Side-chain preferences of a minibinder against DNA polymerase III subunit delta'

The target is DNA polymerase III subunit delta' from Bdellovibrionales, or possibly one domain of it: MARMLDFVLGHQETIKKMVESFENGKPGQTFLFVGPGGIGKKLTAMGLAQALLCPSSPRGCGKCPSCFRISQGSHEGLKLIAPNGANIKMEQAKEVLEFLSLKSLTGNRVIVIDQAQTLNPQAANSLLKTLEEPPEGTFFFLIAPSVAGILPTIRSRSRIVQFRPLTQEDLGKRVKAPAWALKAAGGSFEKLAQLQDGPEQEVREKAVELLTLFIQDADFLLNELWRNEFKDRAQGQRMISYWIGFLKDAICLQEGAKTQIVNLDQAPLIKVLAELERPRILNLIQKALQVEQAFAANRDPQLIIEEFYVTSKA

The starting design is a minibinder of 65 residues: SNYMARQQALFEEAEAQMEMADALEKMGEENPDLSDEERKAIAKEAMELRLSAAENFGRMLNQSF

Predicted structure:
């Protein structure tokens, strides 16, 4: 059992100042945590909830029943809201309002709204007054990838905290992983875990194999193996994302920018790709970015790949 | 999406920087009237553009999921 804030990397001075302001009995506040997913925004919000709700320490002790319940997401002074399906619905906003309608007899109240950009318009409007002017002792932590999609009135009334991706060095201090994975994770624990997952490693291995076939003009469209690998839309999208990474690594190799190469374990593929003329590689990246968008738009994966292959041949 | 738009913008900026670097290198090689100092300044600017383009390509991968 431990303080959740002890596991947050980066932003230490900002977090320290927030905790110190809570010790001074500040009125209710709304915070907007922005930055890429999987870099510690929610962990920070939950750790601040420990500080605000811990009866033993103004910084959260990490070992009392209150701190434990917060780590499990279930505490009488904590309301955690996240999307149910595609968005956060009006019913969930009503739960927050009901939670706040109960008098806080002796303590603070913390509301965490994860993926706040997914509040549907009705839910967002129902919370607007409370988010702009929280009741005394009430603290909102809104979590989003960026300020886009958050109502301007909420943004203007929120303390915005920008979370940056972790450095490769900081991430490597917490997790043993190959250098390519640490670079590819871009400071995200969640992404690093996904990259190390056995099934995801198999997808990456197939992406390497199929890009080799795609480039080398071996009867790619006739090869039934690629058709099976692109049947699943999500897998196909991840494979194309890997291809973009390999292609941009080839550009970096051509330019002598070795520190920008991410896929350090795929030197043979990257060298083969770097033998292509640079305008060809850039065209492939541009088309692959369009393919990524097409997978997101619910088109037939196999037709997308066929079109990509035909239009990318010189 | 904001992710996909960001990826496209990074790629376009890097591509433009590399095109600019190519044009500078060609100018530096083909103009007989440039002094040695002018050639060195042009080469330095082209190199800086290529390094910035590579950095922009590196940023793309941080967002690829």
């Amino acid at each position: 059992m431990a303080r959740m804030l002890d596991f947050v990397l980066g932003h230490q001075e900002t977090i320290k100042k927030m905790v110190e302001s809570f010790e001074n009995g500040k009125p209710g506040q709304t915070f907007l945590f922005v930055g890429p997913g999987g870099i510690g925004k929610k962990l920070t919000a939950m750790g601040l909830a420990q500080a605000l709700l811990c009866p033993s320490s103004p910084r959260g002790c990490g070992k009392c029943p209150s701190c434990f319940r917060i780590s499990q997401g279930s505490h009488e002074g904590l309301k955690l809201i996240a999307p149910n399906g595609a968005n956060i619905k009006m019913e969930q906003a009503k739960e927050v309002l009901e939670f706040l309608s109960l008098k806080s007899l002796t303590g603070n109240r913390v509301i965490v709204i994860d993926q706040a950009q997914t509040l549907n318009p009705q839910a967002a409007n129902s919370l607007l007054k409370t988010l702009e002017e929280p009741p005394e002792g009430t603290f909102f932590f809104l979590i989003a990838p960026s300020v886009a999609g958050i109502l301007p009135t909420i943004r203007s009334r929120s303390r915005i905290v920008q979370f940056r991706p972790l450095t490769q060095e900081d991430l490597g201090k917490r997790v043993k992983a190959p250098a390519w994975a640490l670079k590819a994770a871009g400071g995200s624990f969640e992404k690093l875990a996904q990259l190390q997952d056995g099934p995801e490693q198999e997808v990456r291995e197939k992406a390497v194999e199929l890009l080799t076939l795609f480039i080398q003009d071996a009867d790619f469209l006739l090869n039934e193996l690629w058709r099976n690998e692109f049947k699943d839309r999500a897998q196909g999208q991840r494979m194309i994302s890997y291809w973009i990474g390999f292609l941009k690594d080839a550009i970096c190799l051509q330019e002598g920018a070795k520190t920008q190469i991410v896929n350090l374990d795929q030197a043979p593929l990257i060298k083969v790709l770097a033998e292509l003329e640079r305008p060809r590689i850039l065209n492939l990246i541009q088309k692959a970015l369009q393919v990524e968008q097409a997978f997101a738009a619910n088109r037939d994966p196999q037709l997308i790949i066929e079109e990509f292959y035909v239009t990318s041949k010189a | 999406s904001n992710y996909m738009a960001r990826q496209q913008a990074l790629f376009e900026e890097a591509e433009a920087q590399m095109e600019m670097a190519d044009a500078l290198e060609k100018m530096g090689e083909e103009n007989p009237d440039l002094s040695d100092e002018e050639r060195k300044a042009i080469a330095k600017e082209a190199m800086e553009l290529r390094l910035s383009a590579a950095e922009n390509f590196g940023r793309m991968l941080n967002q690829s999921f």

The site is largely helical, with hydrophobic target residues such as Ile251, Leu282, Ile285 and Leu289 alongside the charged Lys248, Glu255 and Arg278. The binder meets it with two helices and a short terminal loop. All structures and effects described here are computed, resting on a prediction of the interface and not on measurement. Each mutant is made from, and compared with, the baseline, meaning the best design so far.

The first mutant carries Met18→Glu, Phe57→Tyr and Asn62→Asp. Met18, on the binder's first helix, lies against target Ile251, Glu255 and Arg278; Phe57, on the second, meets target Lys248, Ile251 and Leu282; and Asn62, in the loop, forms a backbone hydrogen bond with target Lys191. The combination is predicted to be very harmful. No reliable pose emerges, perhaps because a carboxylate and a hydroxyl are costly to bury near target Ile251.

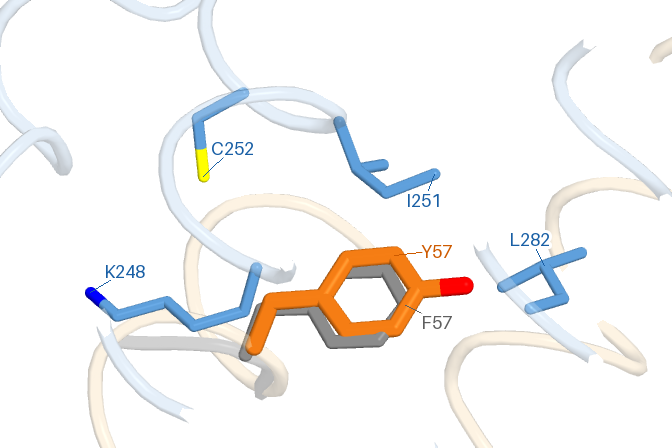
Phe57→Tyr is overlaid on the baseline pose, with the old side chain gray, the new one orange, and target Lys248, Ile251, Cys252 and Leu282 blue. Here and below, any dashes link polar atoms that lie close in one sampled model; the discussion ignores those that don't recur across predictions.

Met60→Gln and Leu61→Ile alter the end of the second helix, where Met60 rests on target Leu289 and Leu61 on target Lys248 and Val262. This pair is predicted to do great harm, leaving the binder's placement uncertain. A polar amide may suit the target leucine poorly, and β-branched isoleucine may fit the helix less well, but the two effects cannot be separated.

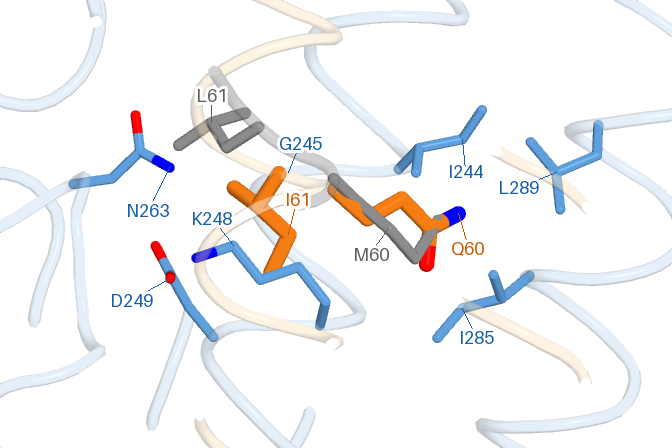
Leu61→Ile and Met60→Gln are overlaid on the baseline pose near target Ile244, Lys248 and Leu289.

The next mutant combines Ala41→Glu, Met60→Leu and Ser64→Ile. Binder Ala41 has no consistent partner, Met60 contacts target Leu289, and Ser64 grazes target Lys191. The prediction is harmful, though less severely so, and gives no dependable pose. Since leucine is also nonpolar, methionine's length and flexibility may matter at position 60, although either other substitution could be responsible.

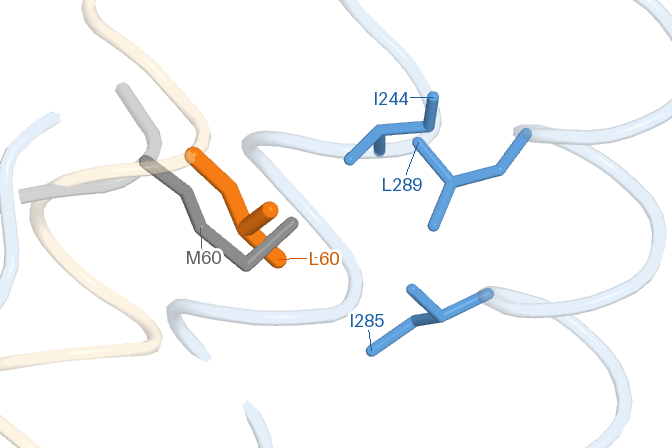
Met60→Leu is shown with target Ile244, Ile285 and Leu289.

Asp22→Thr and Leu61→Pro replace a first-helix residue salt-bridged to target Arg278 and the leucine lying against target Lys248 and Val262. Together they are predicted to be severely harmful, and the complex cannot be modelled with confidence. Threonine lacks the charge for the bridge, and proline, having no backbone amide hydrogen, probably disturbs the helix.

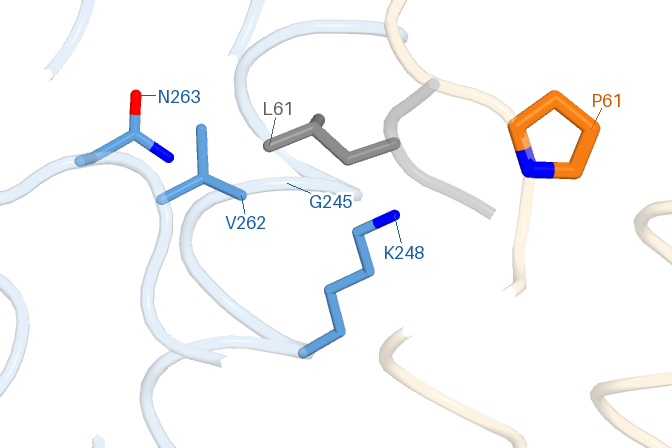
Leu61→Pro is shown with target Gly245, Lys248, Val262 and Asn263.

In the mutant with Met18→Leu and Leu51→Val, the outgoing methionine contacts target Ile251, Glu255 and Arg278, while Leu51, on the second helix, has no steady contact. This change is predicted to be very helpful, and both substitutions enter the baseline. Leu18 stays against target Glu255 and Arg278, and Val51 brushes target Ala257 and Gln260. Binder Met47 and Arg50 gain packing against target Gly256 and Glu255 respectively, although binder Asp22 nears the like-charged target Glu255 and binder Leu61 leaves target Val262. These scattered changes suggest that the helices settle into a better fit, for which neither substitution can be credited alone.

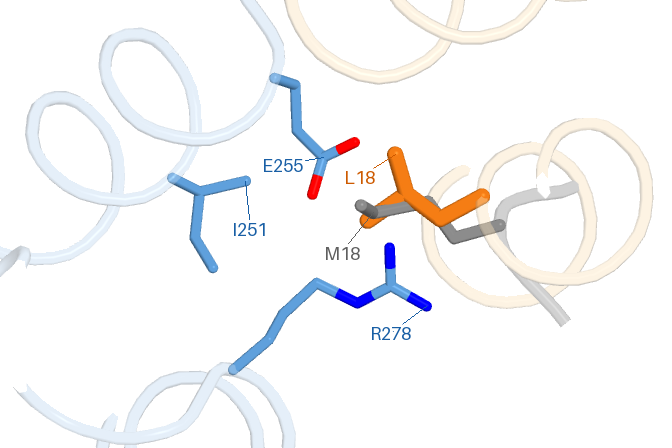
Met18→Leu is shown with target Ile251, Glu255 and Arg278.

Glu19→Gln, Phe57→Gln and Asn62→Tyr follow. Binder Phe57 sits against target Lys248, Ile251 and Leu282, whereas Glu19 only skims target Arg278, and Asn62 target Ala184, Gly186 and Lys191. The predicted effect is strongly harmful, with no trustworthy pose. Position 57 is the likeliest cause, because a polar amide replaces a ring in hydrophobic contact.

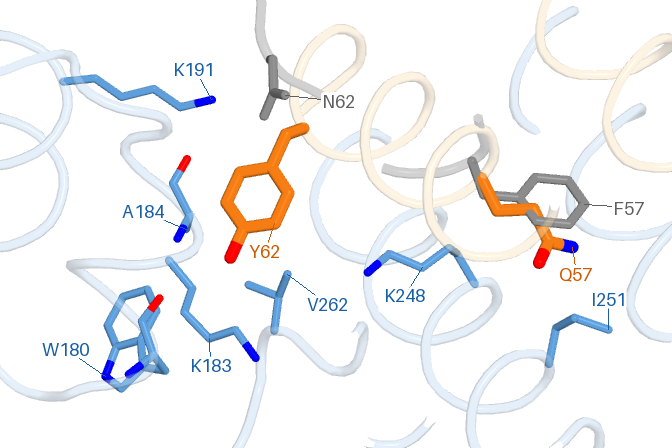
Asn62→Tyr and Phe57→Gln are overlaid on the baseline pose near target Ala184, Lys191, Lys248 and Ile251.

Leu18→Lys and Arg50→Glu both face target Glu255 and Arg278. Binder Leu18 lies against the two, while Arg50 packs and forms a salt bridge with the glutamate, close to the arginine's like charge. The mutant is predicted to be very harmful and has no well-defined placement. Reversing the charge at position 50 presumably turns the bridge into a repulsion, and Lys18 would bring a charge into a packed position.

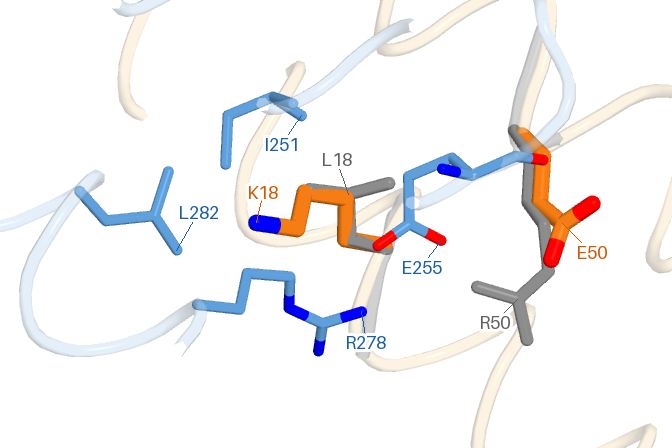
Arg50→Glu and Leu18→Lys are overlaid on the baseline pose near target Ile251, Glu255, Arg278 and Leu282.

Another mutant pairs Phe57→Asn with Leu61→Pro. Binder Phe57 covers target Lys248, Ile251 and Leu282, and in this baseline Leu61 rests on target Ile244 and Gly245, with a backbone hydrogen bond to target Lys191. Great harm is predicted, and the pose is unresolved. Lost hydrophobic packing and a distorted helix are both plausible causes.

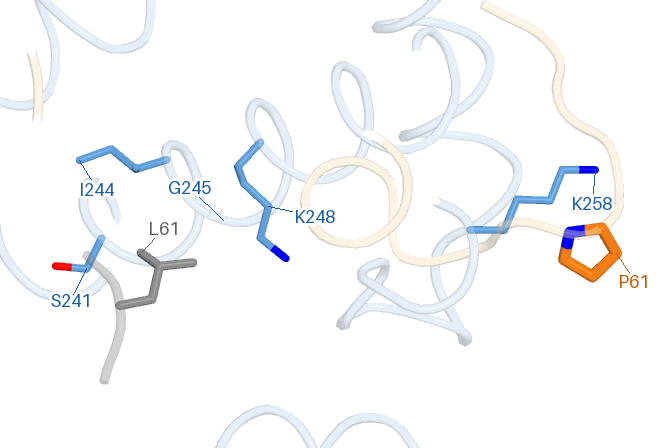
Leu61→Pro is overlaid on the baseline pose near target Ile244, Gly245 and Lys248.

Gln7→Met and Phe57→Asp change a first-helix residue that just reaches target Leu289, and the ring against target Lys248, Ile251 and Leu282. They are predicted to be highly harmful, yielding no reliable complex. Aspartate could in principle pair with the target lysine, but burying its charge beside two aliphatic side chains probably costs more.

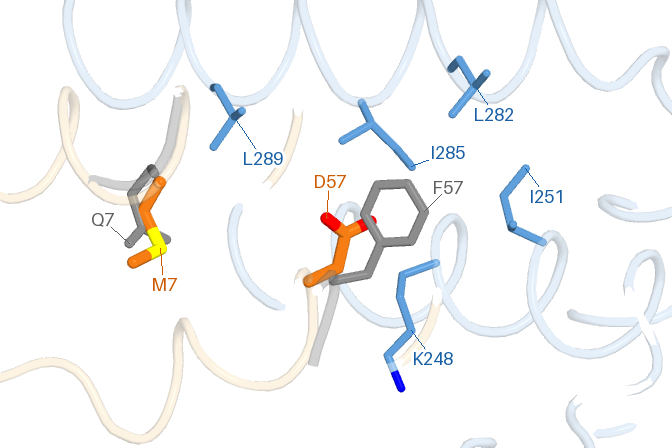
Phe57→Asp and Gln7→Met are overlaid on the baseline pose near target Lys248, Ile251, Leu282 and Leu289.

With Leu18→Arg and Phe65→Asn, the residues replaced are the leucine against target Glu255 and Arg278 and the terminal phenylalanine against target Lys191. The outcome is predicted to be very harmful, and the binder is not placed with confidence. Glutamate, lysine and arginine at position 18 have each accompanied a large loss, which suggests a need for nonpolar packing there, although none is tested alone.

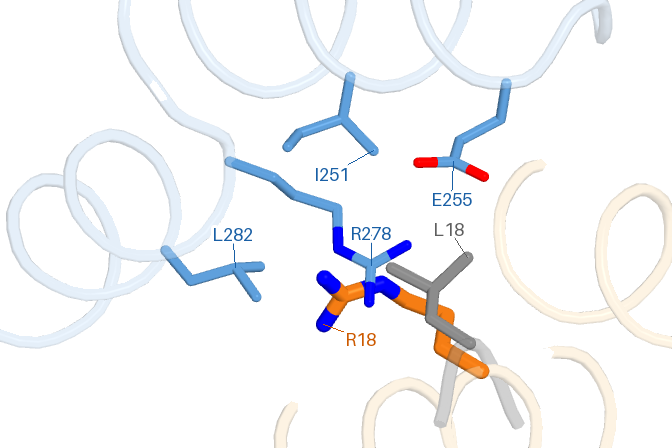
Leu18→Arg is overlaid on the baseline pose near target Ile251, Glu255, Arg278 and Leu282.

Met47→Gln, Glu55→Lys and Phe57→Leu all fall on the binder's second helix. Met47 lies on target Gly256, Glu55 grazes target Gln260, and Phe57 meets target Lys248, Ile251 and Leu282. The set is predicted to be helpful, and all three are carried into the baseline. Gln47 hydrogen-bonds to the backbone of target Glu255 and Gly256, Lys55 packs against target Gln260, and Leu57 retains target Lys248 and Ile251, while binder Leu18 now reaches target Leu282. The amide may help by satisfying backbone groups exposed where a target helix ends. The individual contributions are unknown, but position 57 evidently does not require an aromatic ring.

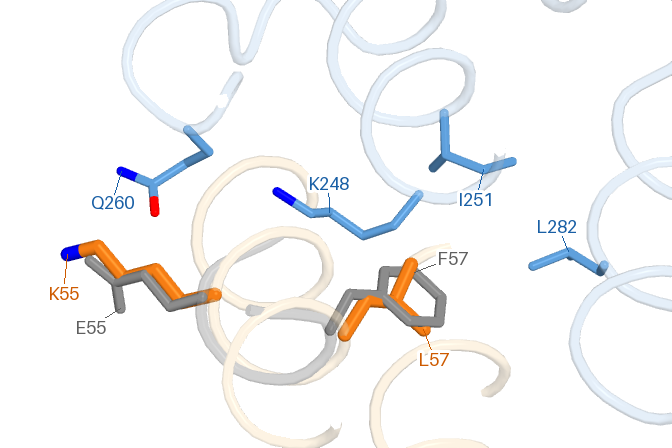
Phe57→Leu and Glu55→Lys are shown with target Lys248, Ile251, Gln260 and Leu282.

Phe11→Trp and Gln47→Phe replace the first-helix ring lying on target Leu282, Ile285 and Gln286, and the amide bonded to the backbone of target Glu255 and Gly256. The pair is predicted to be strongly harmful. The binder adopts a different pose, with Trp11 against target Phe7 and Phe47 against target Gln196. The indole may be too large for the original patch, and phenylalanine cannot make glutamine's side-chain hydrogen bonds.

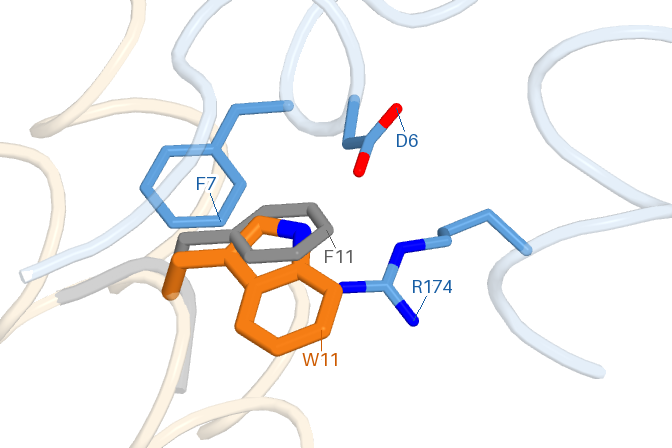
Phe11→Trp is shown near target Asp6, Phe7 and Arg174, with the baseline binder overlaid on the mutant's pose.

Gln7→Leu and Asp22→Trp involve a glancing contact with target Leu289 and the salt bridge to target Arg278, respectively; binder Asp22 also sits near the like charge of target Glu255. The predicted harm is large, and no pose is dependable. As with threonine at position 22, losing the bridge may be the cause, outweighing any relief from repulsion.

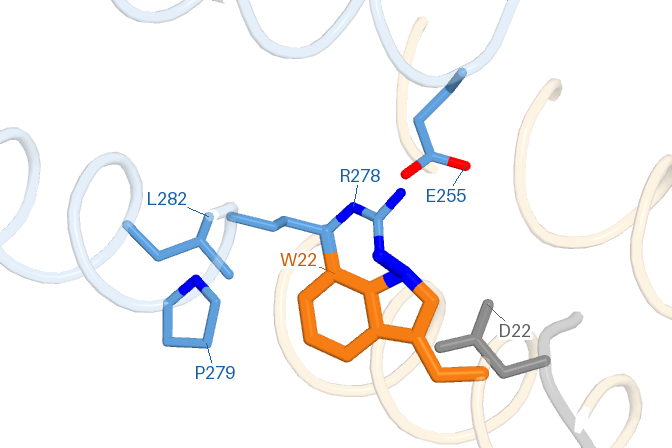
Asp22→Trp is shown with target Glu255, Arg278, Pro279 and Leu282.

Gly58→Trp and Ser64→Gln enlarge two binder residues that only brush target Lys248 and Gly37, respectively. The mutant is predicted to be harmless but essentially neutral, so the baseline stands. Trp58 packs against target Ala184, Lys248 and Val262, Gln64 skims target Ser241 and Glu292, and binder Val51 settles against target Gln260. The contacts do not explain why this added packing brings no gain.

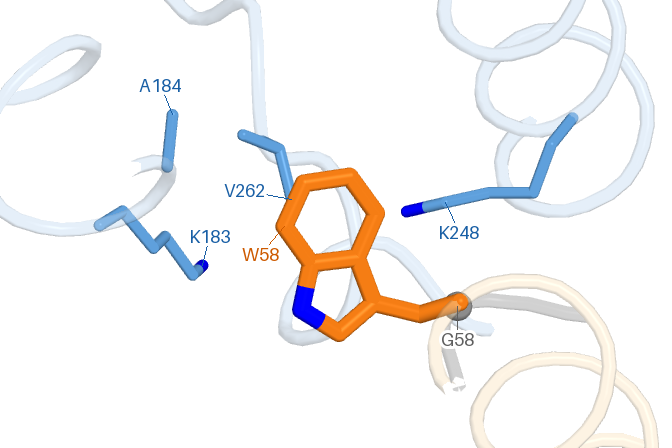
Gly58→Trp is shown with target Lys183, Ala184, Lys248 and Val262.

The best design overall carries Met18→Leu, Met47→Gln, Leu51→Val, Glu55→Lys and Phe57→Leu. It is predicted to be far better than the start, with a confidently modelled interface, and its sequence is: SNYMARQQALFEEAEAQLEMADALEKMGEENPDLSDEERKAIAKEAQELRVSAAKNLGRMLNQSF

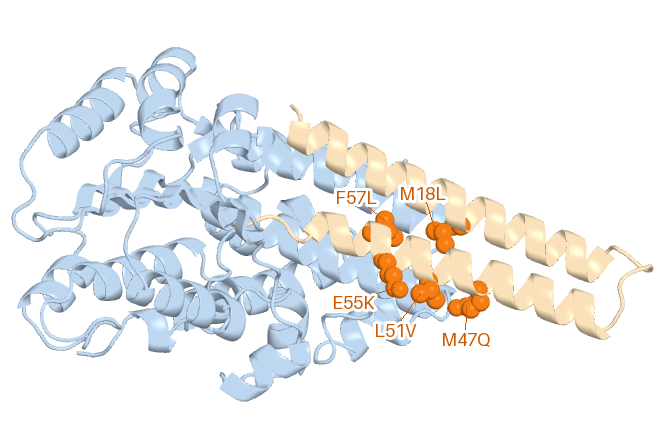
The final complex is shown with the target pale blue, the binder pale orange, and side chains that differ from the start as orange spheres.

The predictions favor a binder with a nonpolar face spanning both helices. On the first, Phe11 covers target Leu282, Ile285 and Gln286, and Leu18 meets target Glu255, Arg278 and Leu282. On the second, Leu57 lies on target Lys248 and Ile251, Met60 on target Leu289, and Leu61 on target Ile244 and Gly245. Matched polar groups complete this face: an acid at 22 for target Arg278, a base at 50 for target Glu255, and an amide at 47 for the adjacent target backbone. Further packing comes from binder Tyr3 and Met4 at target Gln293, Ala54 and Lys55 at target Gln260, and Phe65 at target Lys191.

Because every mutant combines substitutions, the cautions for single positions remain inferences. The predictions argue against charge at 18, polar groups at 57, proline or isoleucine at 61, replacing Met60, giving up either salt bridge, and adding aromatic bulk at 11 and 47 together. Extra bulk at 58 appears tolerated but unrewarded, so the favored design keeps well-fitted hydrophobic side chains at the center and complementary polar ones beside them.